The target is a HAD family hydrolase, with the sequence: MQPADYDVWLFDLDGTLVDTEWSYTREVFDRVGDRVGHEFSDYQAEVLWHGLGGSRDAQLREWGFEPSAFWDAFHDVEDPTARAEATYLHEDAAQVADLDRPTGVVTHCAEFLTEPVMDSLDIGDWFDVVVCCDDDTGWKPDPRPIELALDGLDAGPNHDGVYVGDAESDVGAARNAGLDGVHVERHDPHKRGHCVLGDHRVESFDDLFLAPRCAD

The starting binder is a nanobody (VHH), numbered sequentially along its chain: QVQLQESGGGLVQPGGSLRLSCAASGFTVNDYYMYWVRQAPGEGREWVSVIRPGSDNTYYADSVKGRFTIARDNVKNTLYLLMDSLKSDDTAVYYCAARKDRIITPSSIHHWGQGTQVTVSS

Predicted structure:
């Protein structure tokens, strides 16, 4: 792939551009567990953090939790400064800074966490729009968050666009919005509950921005 | 309170040049994402060029790259679009647009000018 292959480039944040130190994630689940009366295993925490089992709300209900109460506790225990300090940029994602075309982020991460993360990593200037999904915006694989990002870029519905993410909901949202979906493999396949079927599949951003091959 | 006022449009021959101006009031152009968008008859809106807040970081649609230049004058609080080597395909209403925040929601406000007509006559 080449940057010029698409008019618009949209990215997921967590699990795609950035990731979070496990010690932070573990502490969040320990504190949420104290509030909801449950000890989350490392498996449960990893599945919920990365969305590996599909719908997080369905998974929570299957484990006997009320999703709204869980998410209230979850966002109450997160500290924006601590989250930003524990978040790092994937080394291969630095190439996104060099895109010379409309670029944005569409993320399930809440605004109060997303802004400090992007500021701390100094990556805000890479993007022209950022959409933090919520109940008003909609949740991936719903196309509405991507459609909002495209509207913010003033990119019409007939442009060639791509959405890059690490989960099935990302490639599903891309398809539902009429964009190509790229799956970046960031997670152990044995931990997925579902296949991820995008238009493209890459192991890193190095594969995403390959130069044209010479004819020799 | 926030207002954008475009000027400088008109009729021009193919290969000609125009400079569009966008005078801003009620805000500082250097603090905003400032951009040009155009709309040809019967077409959707197409972004043309962007200049990011607080920097000289600019970029262009492929259709205009190398021919158009976006510039900001912080003293006059004005955005410019210098258009060279105009083609009939550049015929459109050109809008100046401004957005303060990078993070957007369904209720986010984009500021738009009234537009200025550019006609490239063959």
């Amino acid at each position: 792939m080449q940057p010029a292959d698409y008019d618009v480039w949209l990215f997921d944040l967590d699990g795609t551009l950035v990731d979070t130190e496990w010690s932070y994630t573990r502490e969040v689940f320990d504190r949420v567990g104290d509030r909801v009366g449950h000890e989350f295993s490392d498996y449960q925490a990893e599945v919920l953090w990365h969305g590996l089992g599909g719908s997080r709300d369905a998974q929570l209900r299957e484990w006997g939790f009320e999703p709204s109460a869980f998410w209230d506790a979850f966002h109450d225990v997160e500290d924006p400064t601590a989250r930003a300090e524990a978040t790092y940029l994937h080394e291969d994602a630095a190439q996104v800074a060099d895109l010379d075309r409309p670029t944005g982020v569409v993320t399930h991460c809440a605004e109060f966490l997303t802004e400090p993360v992007m500021d701390s990593l100094d990556i805000g200037d890479w993007f022209d729009v950022v959409v933090c999904c919520d109940d008003d915006t909609g949740w991936k694989p719903d196309p509405r968050p991507i459609e909002l990002a495209l509207d913010g870029l003033d990119a019409g519905p007939n442009h060639d666009g791509v959405y890059v993410g690490d989960a099935e909901s990302d490639v599903g949202a891309a398809r539902n919005a009429g964009l190509d979906g790229v799956h970046v493999e960031r997670h152990d396949p044995h931990k997925r509950g579902h296949c991820v079927l995008g238009d493209h599949r890459v192991e890193s951003f190095d594969d995403l921005f390959l130069a044209p091959r010479c004819a020799d | 309170q926030v207002q954008l006022q475009e000027s400088g449009g008109g009729l021009v021959q193919p290969g000609g040049s125009l400079r569009l101006s966008c005078a801003a009031s009620g805000f500082t152009v250097n603090d905003y994402y400032m951009y040009w968008v155009r709309q040809a008859p019967g077409e959707g809106r197409e972004w043309v060029s962007v200049i990011r807040p607080g920097s000289d970081n600019t970029y262009y649609a492929d259709s205009v790259k190398g021919r158009f230049t976006i510039a900001r004058d912080n003293v006059k609080n004005t955005l410019y679009l210098l258009m060279d080597s105009l083609k009939s395909d550049d015929t459109a209403v050109y809008y100046c647009a401004a957005r303060k925040d990078r993070i957007i929601t369904p209720s986010s406000i984009h500021h738009w000018g009234q537009g200025t007509q550019v006609t490239v006559s063959s």

All structures and binding effects are computed rather than measured, and come from modelled complexes and an assessment of their interfaces.

Round 1 introduces I104W in CDR3, and predicted binding is improved. Binder Ile104 forms a backbone hydrogen bond with target strand residue Val130 and rests against target Val129, Val131 and Leu148. Trp104 keeps that bond and the Leu148 contact, reaches target Gly152, and hydrogen bonds to target Asp151 and the Leu148 backbone. The indole probably suits this junction of strand and helix because it combines a broad nonpolar face with a hydrogen bond donor. This variant becomes the working design.

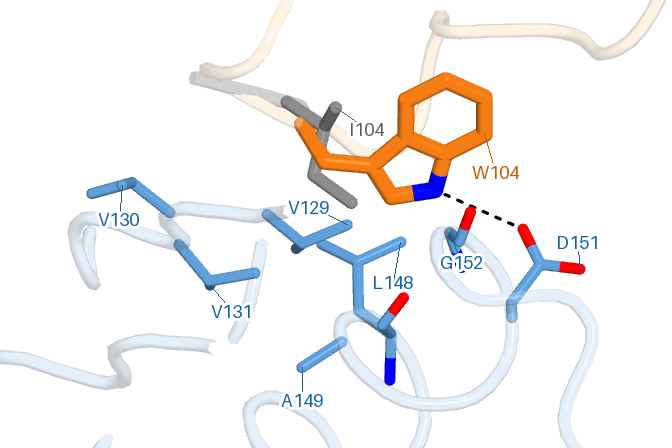
I104W near target Val130, Leu148, Asp151 and Gly152, with the old side chain in gray, the new one in orange and target residues in blue. The close-ups each come from a single predicted structure, whose polar contacts are dashed; the text goes by what most predictions agree on, which may be fewer bonds.

Round 2 tests Y33R+Y59M+I103V, which is a much poorer predicted binder. In the working design, both tyrosines touch target Asp128, and binder Ile103 lies against target Glu111, Glu115 and Val130. The variant cannot be placed reliably on the target, so the loss cannot be traced to a particular contact. None of the edits is kept.

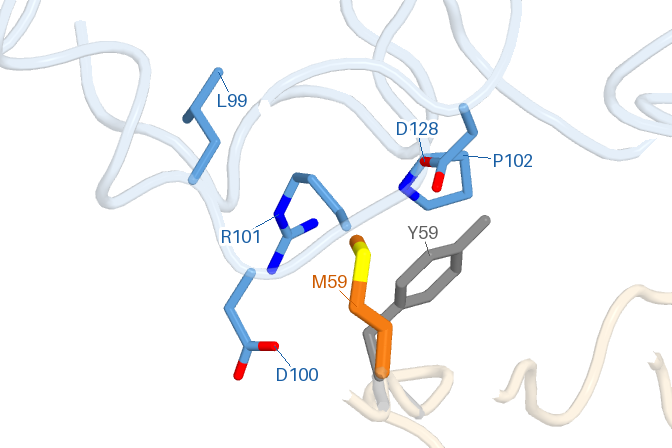
Y59M near target Asp100, Arg101, Pro102 and Asp128, with the variant overlaid on the earlier pose.

Round 3 combines Y33R+M34T+Y35R+Y59M, and the predicted effect is positive. In CDR1, Arg33 forms salt bridges with target Asp128 and Asp154, where Tyr33 simply leaned on Asp128. Binder Arg35 also pairs with Asp154, which Tyr35 only grazed. In CDR2, Met59 gives up the tyrosine's hydrogen bond to Asp128 and lies along the target loop from Asp100 to Pro102. Binder position 34 makes no lasting contact before or after. Charge pairing is a plausible source of the gain, although no edit is isolated. All four enter the working design.

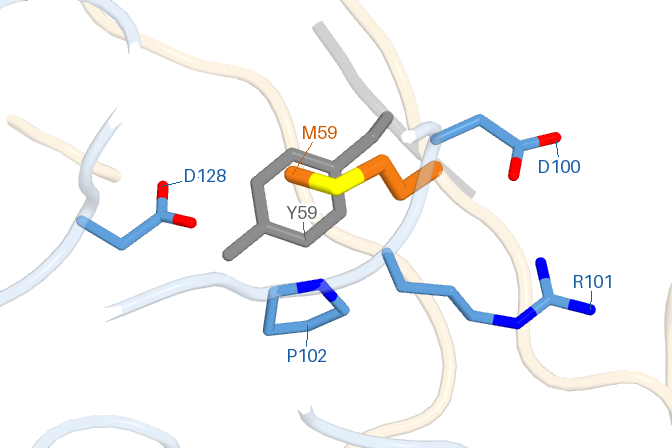
Y59M beside target Asp100, Arg101, Pro102 and Asp128.

Round 4 makes N57S in CDR2, and predicted binding is reduced. Neither side chain consistently touches the target. Binder framework residue Glu46 loses its contact with target His159, but the contacts offer no direct explanation. Asn57 stays.

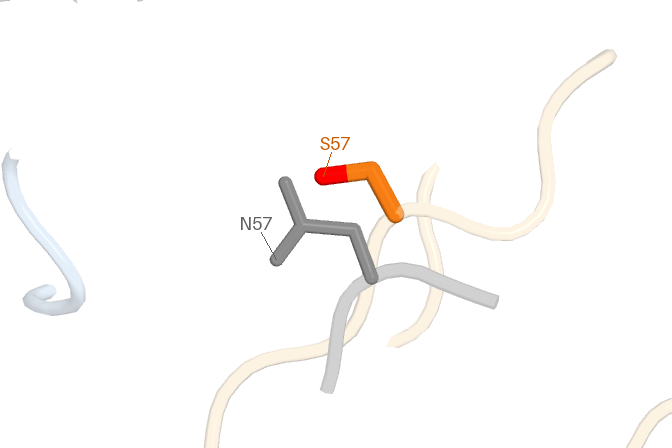
N57S, with no target residue close enough to be drawn.

In round 5, M59D has a strongly negative predicted effect. Binder Asp59 still touches target Arg101, but it loses the methionine's packing against target Asp100 and Pro102 and puts a carboxylate near Asp100. The salt bridge from binder Lys65 to Asp100 also disappears. Charge repulsion and reduced nonpolar contact probably both contribute, and Met59 is retained.

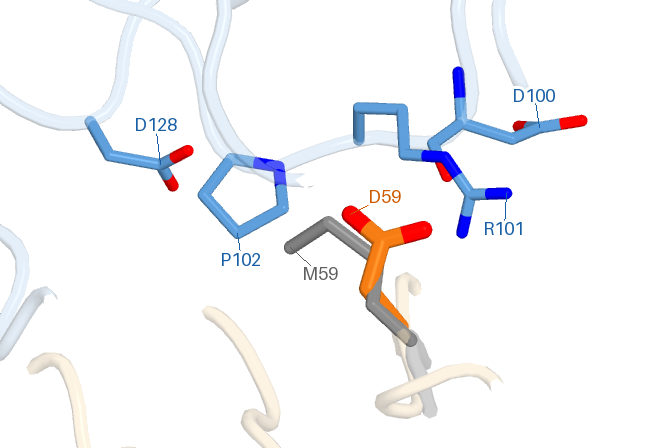
M59D beside target Asp100, Arg101 and Pro102.

Round 6 applies R35Y+M59Y+I103V+H110L, and predicted binding is greatly reduced. The nanobody adopts a different orientation, with its Tyr35 and Leu110 on target Glu115, its Tyr59 on target Phe112 and its Val103 on target Val131. These positions abandon their former partners, including target Asp154 for Arg35 and target Asp151 and Gly152 for His110. With the whole interface rearranged, individual effects cannot be separated, and the set is discarded.

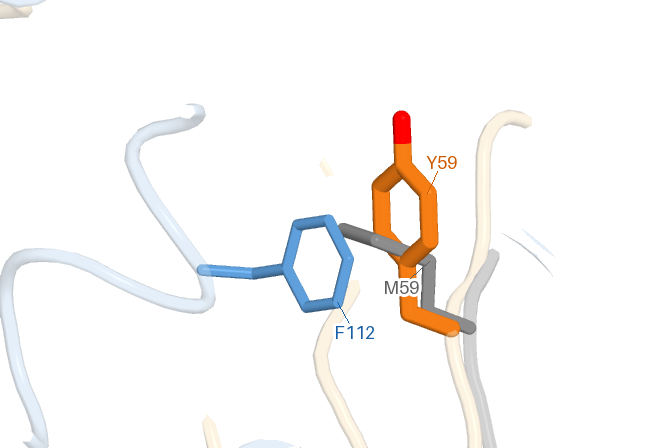
M59Y near target Phe112, with the old binder overlaid on the new pose.

Round 7, T58A+I103V+I109S, gives a much poorer predicted binder. Binder Val103, one carbon smaller than isoleucine, keeps target Glu115 but no longer reaches target Glu111 or Val130. Binder Ala58 just brushes target Asp100, position 109 has no stable partner, and binder Glu43 loses a hydrogen bond to target Asn158. Thinner packing at position 103 is a possible cause, though it is not tested alone. The working design is unchanged.

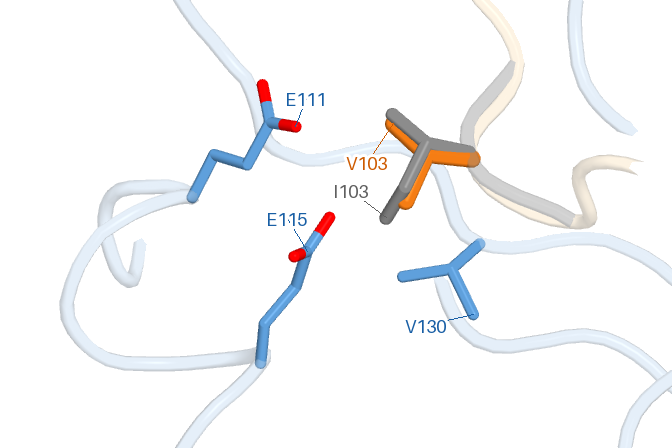
I103V beside target Glu111, Glu115 and Val130.

Round 8 introduces R33N+S107T+I109S, which is a better predicted binder. Binder Asn33 replaces the arginine's salt bridges to target Asp128 and Asp154 with a hydrogen bond to Asp128, and binder His110 gains a bond to the backbone of target Gly152. CDR3 positions 107 and 109 make no lasting target contact in either form. Position 33 thus appears not to need a charge, although the contacts do not show which edit brings the gain. All three are carried forward.

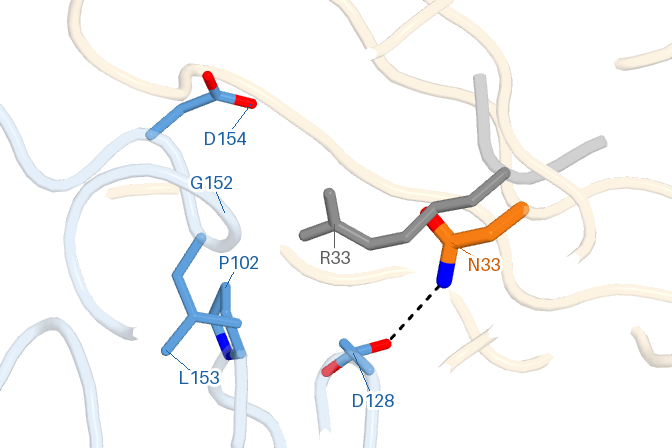
R33N near target Pro102, Asp128 and Asp154.

Round 9 tests R52L+M59V+R102G+T105V, and the predicted effect is strongly negative. In the working design, binder Arg52 pairs with target Asp128 and bonds to the backbone of target Trp126. Binder Arg102 pairs with target Asp125 and bonds to the backbones of target Gly124 and Val130. No dependable model of the variant complex emerges, but removing both arginines from this acidic surface is a likely cost. The edits are dropped.

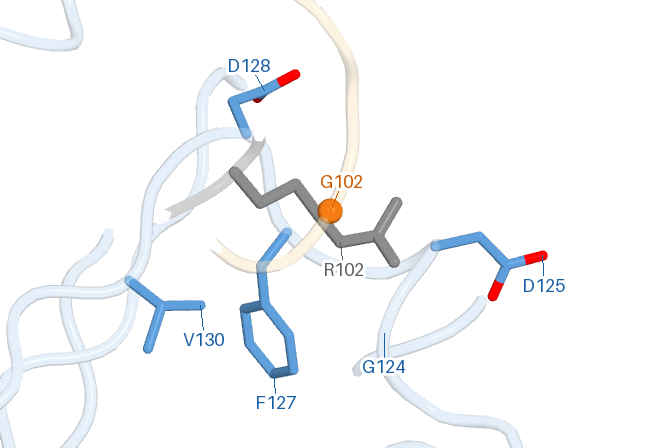
R102G near target Gly124, Asp125 and Val130.

With R35L+R102K+P106Q in round 10, predicted binding is sharply reduced. The edits remove the binder charge that pairs with target Asp154, shorten the basic side chain facing target Asp125, and replace a proline that sits against target Thr137 and Leu148. Any of these could matter, and the variant's placement is too uncertain to tell them apart. The working design stands.

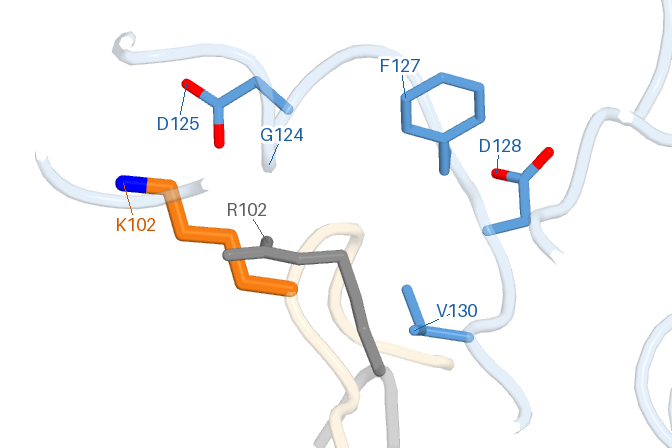
R102K near target Gly124, Asp125 and Asp128.

Round 11 makes the single edit R52K, yielding a much poorer predicted binder. Binder Lys52 keeps the bond to the backbone of target Trp126 but loses the salt bridge to target Asp128. Binder Arg35 picks up Asp128, while binder Trp47 loses its bond to the backbone of target Asp7. Positive charge alone seems insufficient at position 52, where the branched guanidinium group can engage both partners at once. Arg52 is kept.

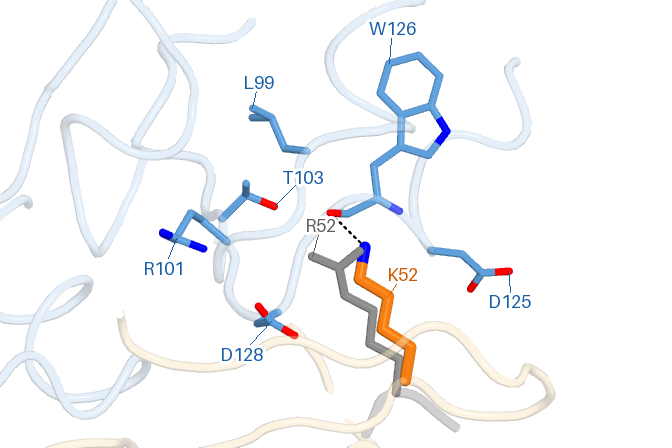
R52K beside target Asp125, Trp126 and Asp128.

Round 12 combines M59D+R102N+H110T, with a large negative predicted effect. The set repeats the aspartate disfavored in round 5, removes the charge facing target Asp125, and replaces the histidine that bonds to target Gly152 and Asp154. The model is too uncertain to define new contacts, and the edits are not adopted.

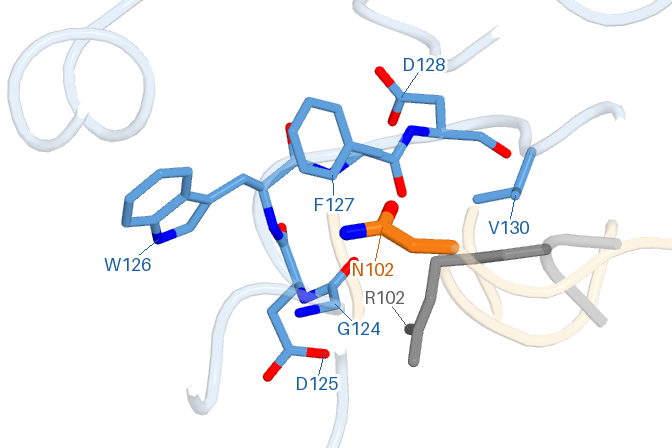
R102N near target Gly124, Asp125 and Val130, with the variant overlaid on the earlier pose.

Round 13 applies N33Y+R35Y+W104I, and predicted binding is greatly reduced. Binder Tyr33 only skims target Phe127 and Asp128, lacking the asparagine's hydrogen bond. Binder Tyr35 offers target Asp154 a neutral hydrogen bond in place of a salt bridge. Binder Ile104 keeps the backbone pairing with target Val130 but loses target Gly152 and the bond to the target Leu148 backbone. These losses are consistent with rounds 1 and 3, though their shares are unknown. The working design is retained.

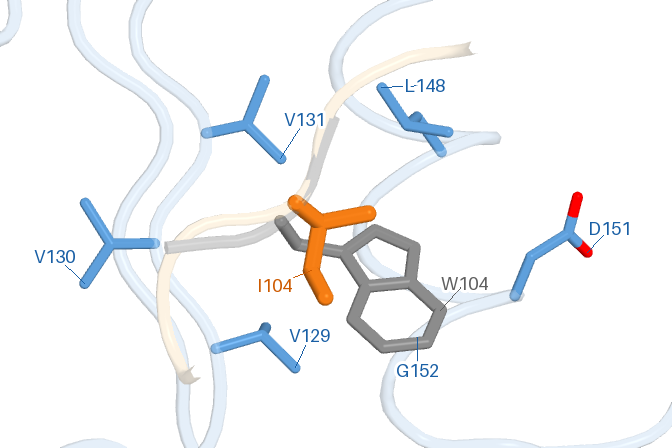
W104I beside target Val129, Val130, Leu148 and Gly152.

In round 14, R35K+M59W+R102M produces a far poorer predicted binder. The edits shorten the partner of target Asp154, add bulk beside target Asp100 to Pro102, and leave binder position 102 without a charge for target Asp125. No reliable binding arrangement is found, so the cause remains open. The set is rejected.

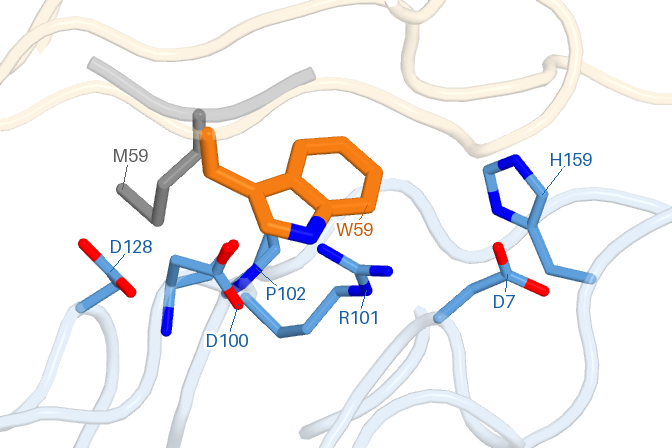
M59W near target Asp100, Arg101 and Pro102, with the variant overlaid on the earlier pose.

Round 15 tests R52N, and the predicted effect is strongly negative. The variant has no well-defined position on the target. Asparagine is neutral and probably too short to span target Trp126 and Asp128 as binder Arg52 does. Together with round 11, this suggests a need for both the reach and the shape of arginine, which stays.

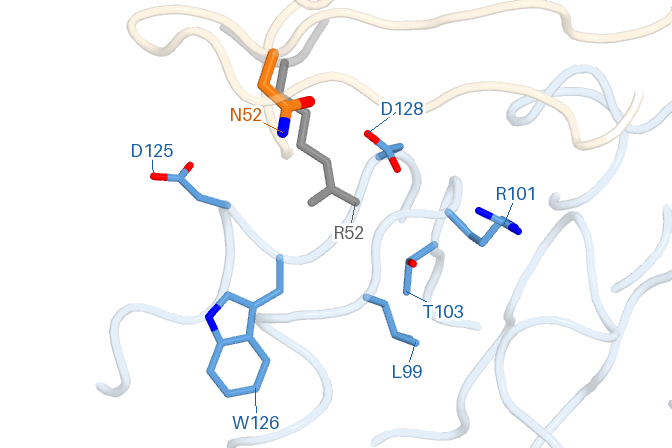
R52N near target Trp126 and Asp128, with the variant overlaid on the earlier pose.

Round 16 introduces N33Y+R35Y+M59Y+W104I, and predicted binding is much reduced. Binder Tyr59 regains its hydrogen bond to target Asp128, and binder Tyr33 bonds to the backbone of target Phe127. These gains apparently cannot offset losing the Arg35 salt bridge to target Asp154 and the contacts that binder Arg35, Trp104 and His110 make with target Gly152. The edits are not kept.

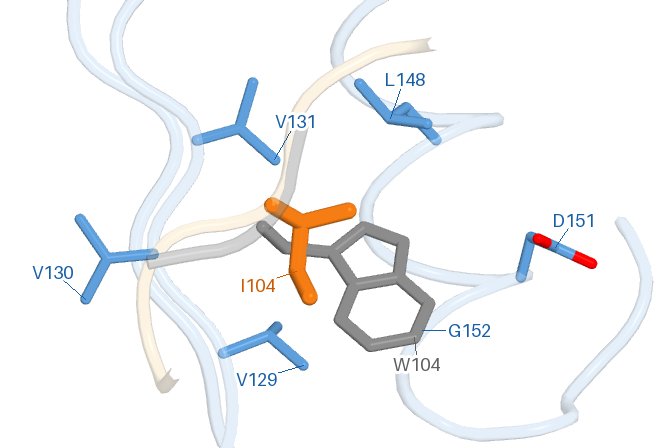
W104I near target Val130, Leu148, Asp151 and Gly152.

Round 17 makes T105F in CDR3, giving a much poorer predicted binder. Binder Thr105 makes only glancing contact with target Leu148. Phe105 presses against target Val131 and Leu148 and forms a backbone bond with target Val130. However, binder Arg102 loses its own backbone bond to Val130, and binder Ile103 loses target Glu111 and Glu115. The ring appears to shift the loop along the target strand, gaining contacts at its neighbors' expense. Thr105 is retained.

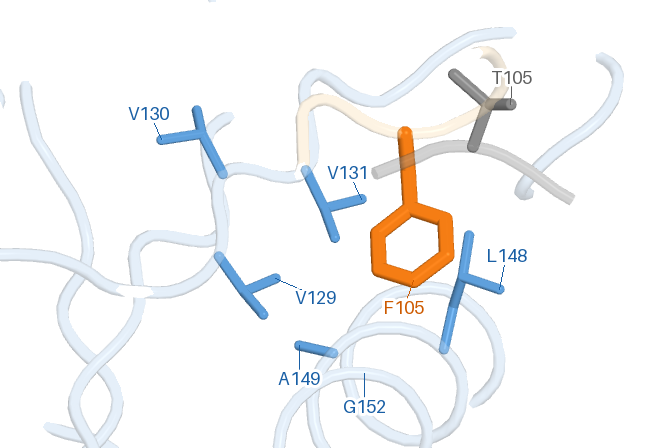
T105F beside target Val130, Val131 and Leu148.

The best design overall is the working design from round 8, which carries Y33N+M34T+Y35R+Y59M+I104W+S107T+I109S. It is a far better predicted binder than the starting nanobody, and its interface is modelled with confidence.

Its sequence is: QVQLQESGGGLVQPGGSLRLSCAASGFTVNDYNTRWVRQAPGEGREWVSVIRPGSDNTMYADSVKGRFTIARDNVKNTLYLLMDSLKSDDTAVYYCAARKDRIWTPTSSHHWGQGTQVTVSS

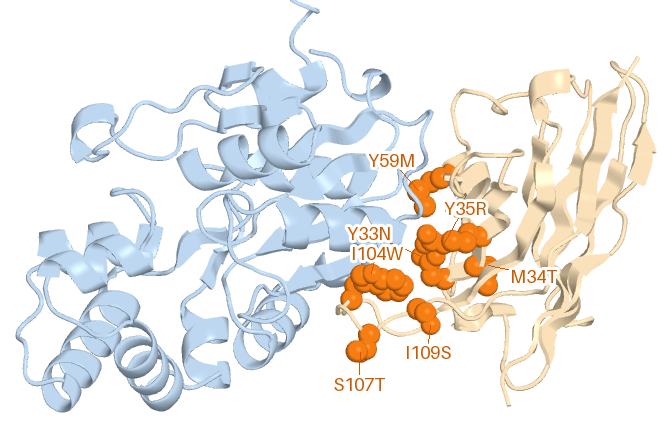
The whole final complex, with the target in pale blue, the binder in pale orange and side chains that differ from the start as orange spheres.

Against this target, the predictions favor a binder that pairs its CDR3 backbone with the strand at target Val130 and meets the surrounding aspartates with arginines. Binder Arg52, facing target Asp128, has the most direct support. Binder Arg35 at target Asp154 and binder Arg102 at target Asp125 are supported only by combined edits. Tryptophan is favored over isoleucine at binder position 104, where it covers target Leu148 and Gly152, with binder Ile103 and Pro106 packing on either side. The best design also has hydrogen bonding side chains at binder positions 33 and 110, an uncharged methionine at 59, and framework Trp47 against target Pro102 and Asp154. The predictions disfavor lysine or asparagine at binder position 52, aspartate at 59, phenylalanine at 105 and, less strongly, serine at 57. Every variant that shortens binder Ile103 or replaces binder Arg35 or Arg102 is also a much poorer predicted binder, although each carries other edits as well.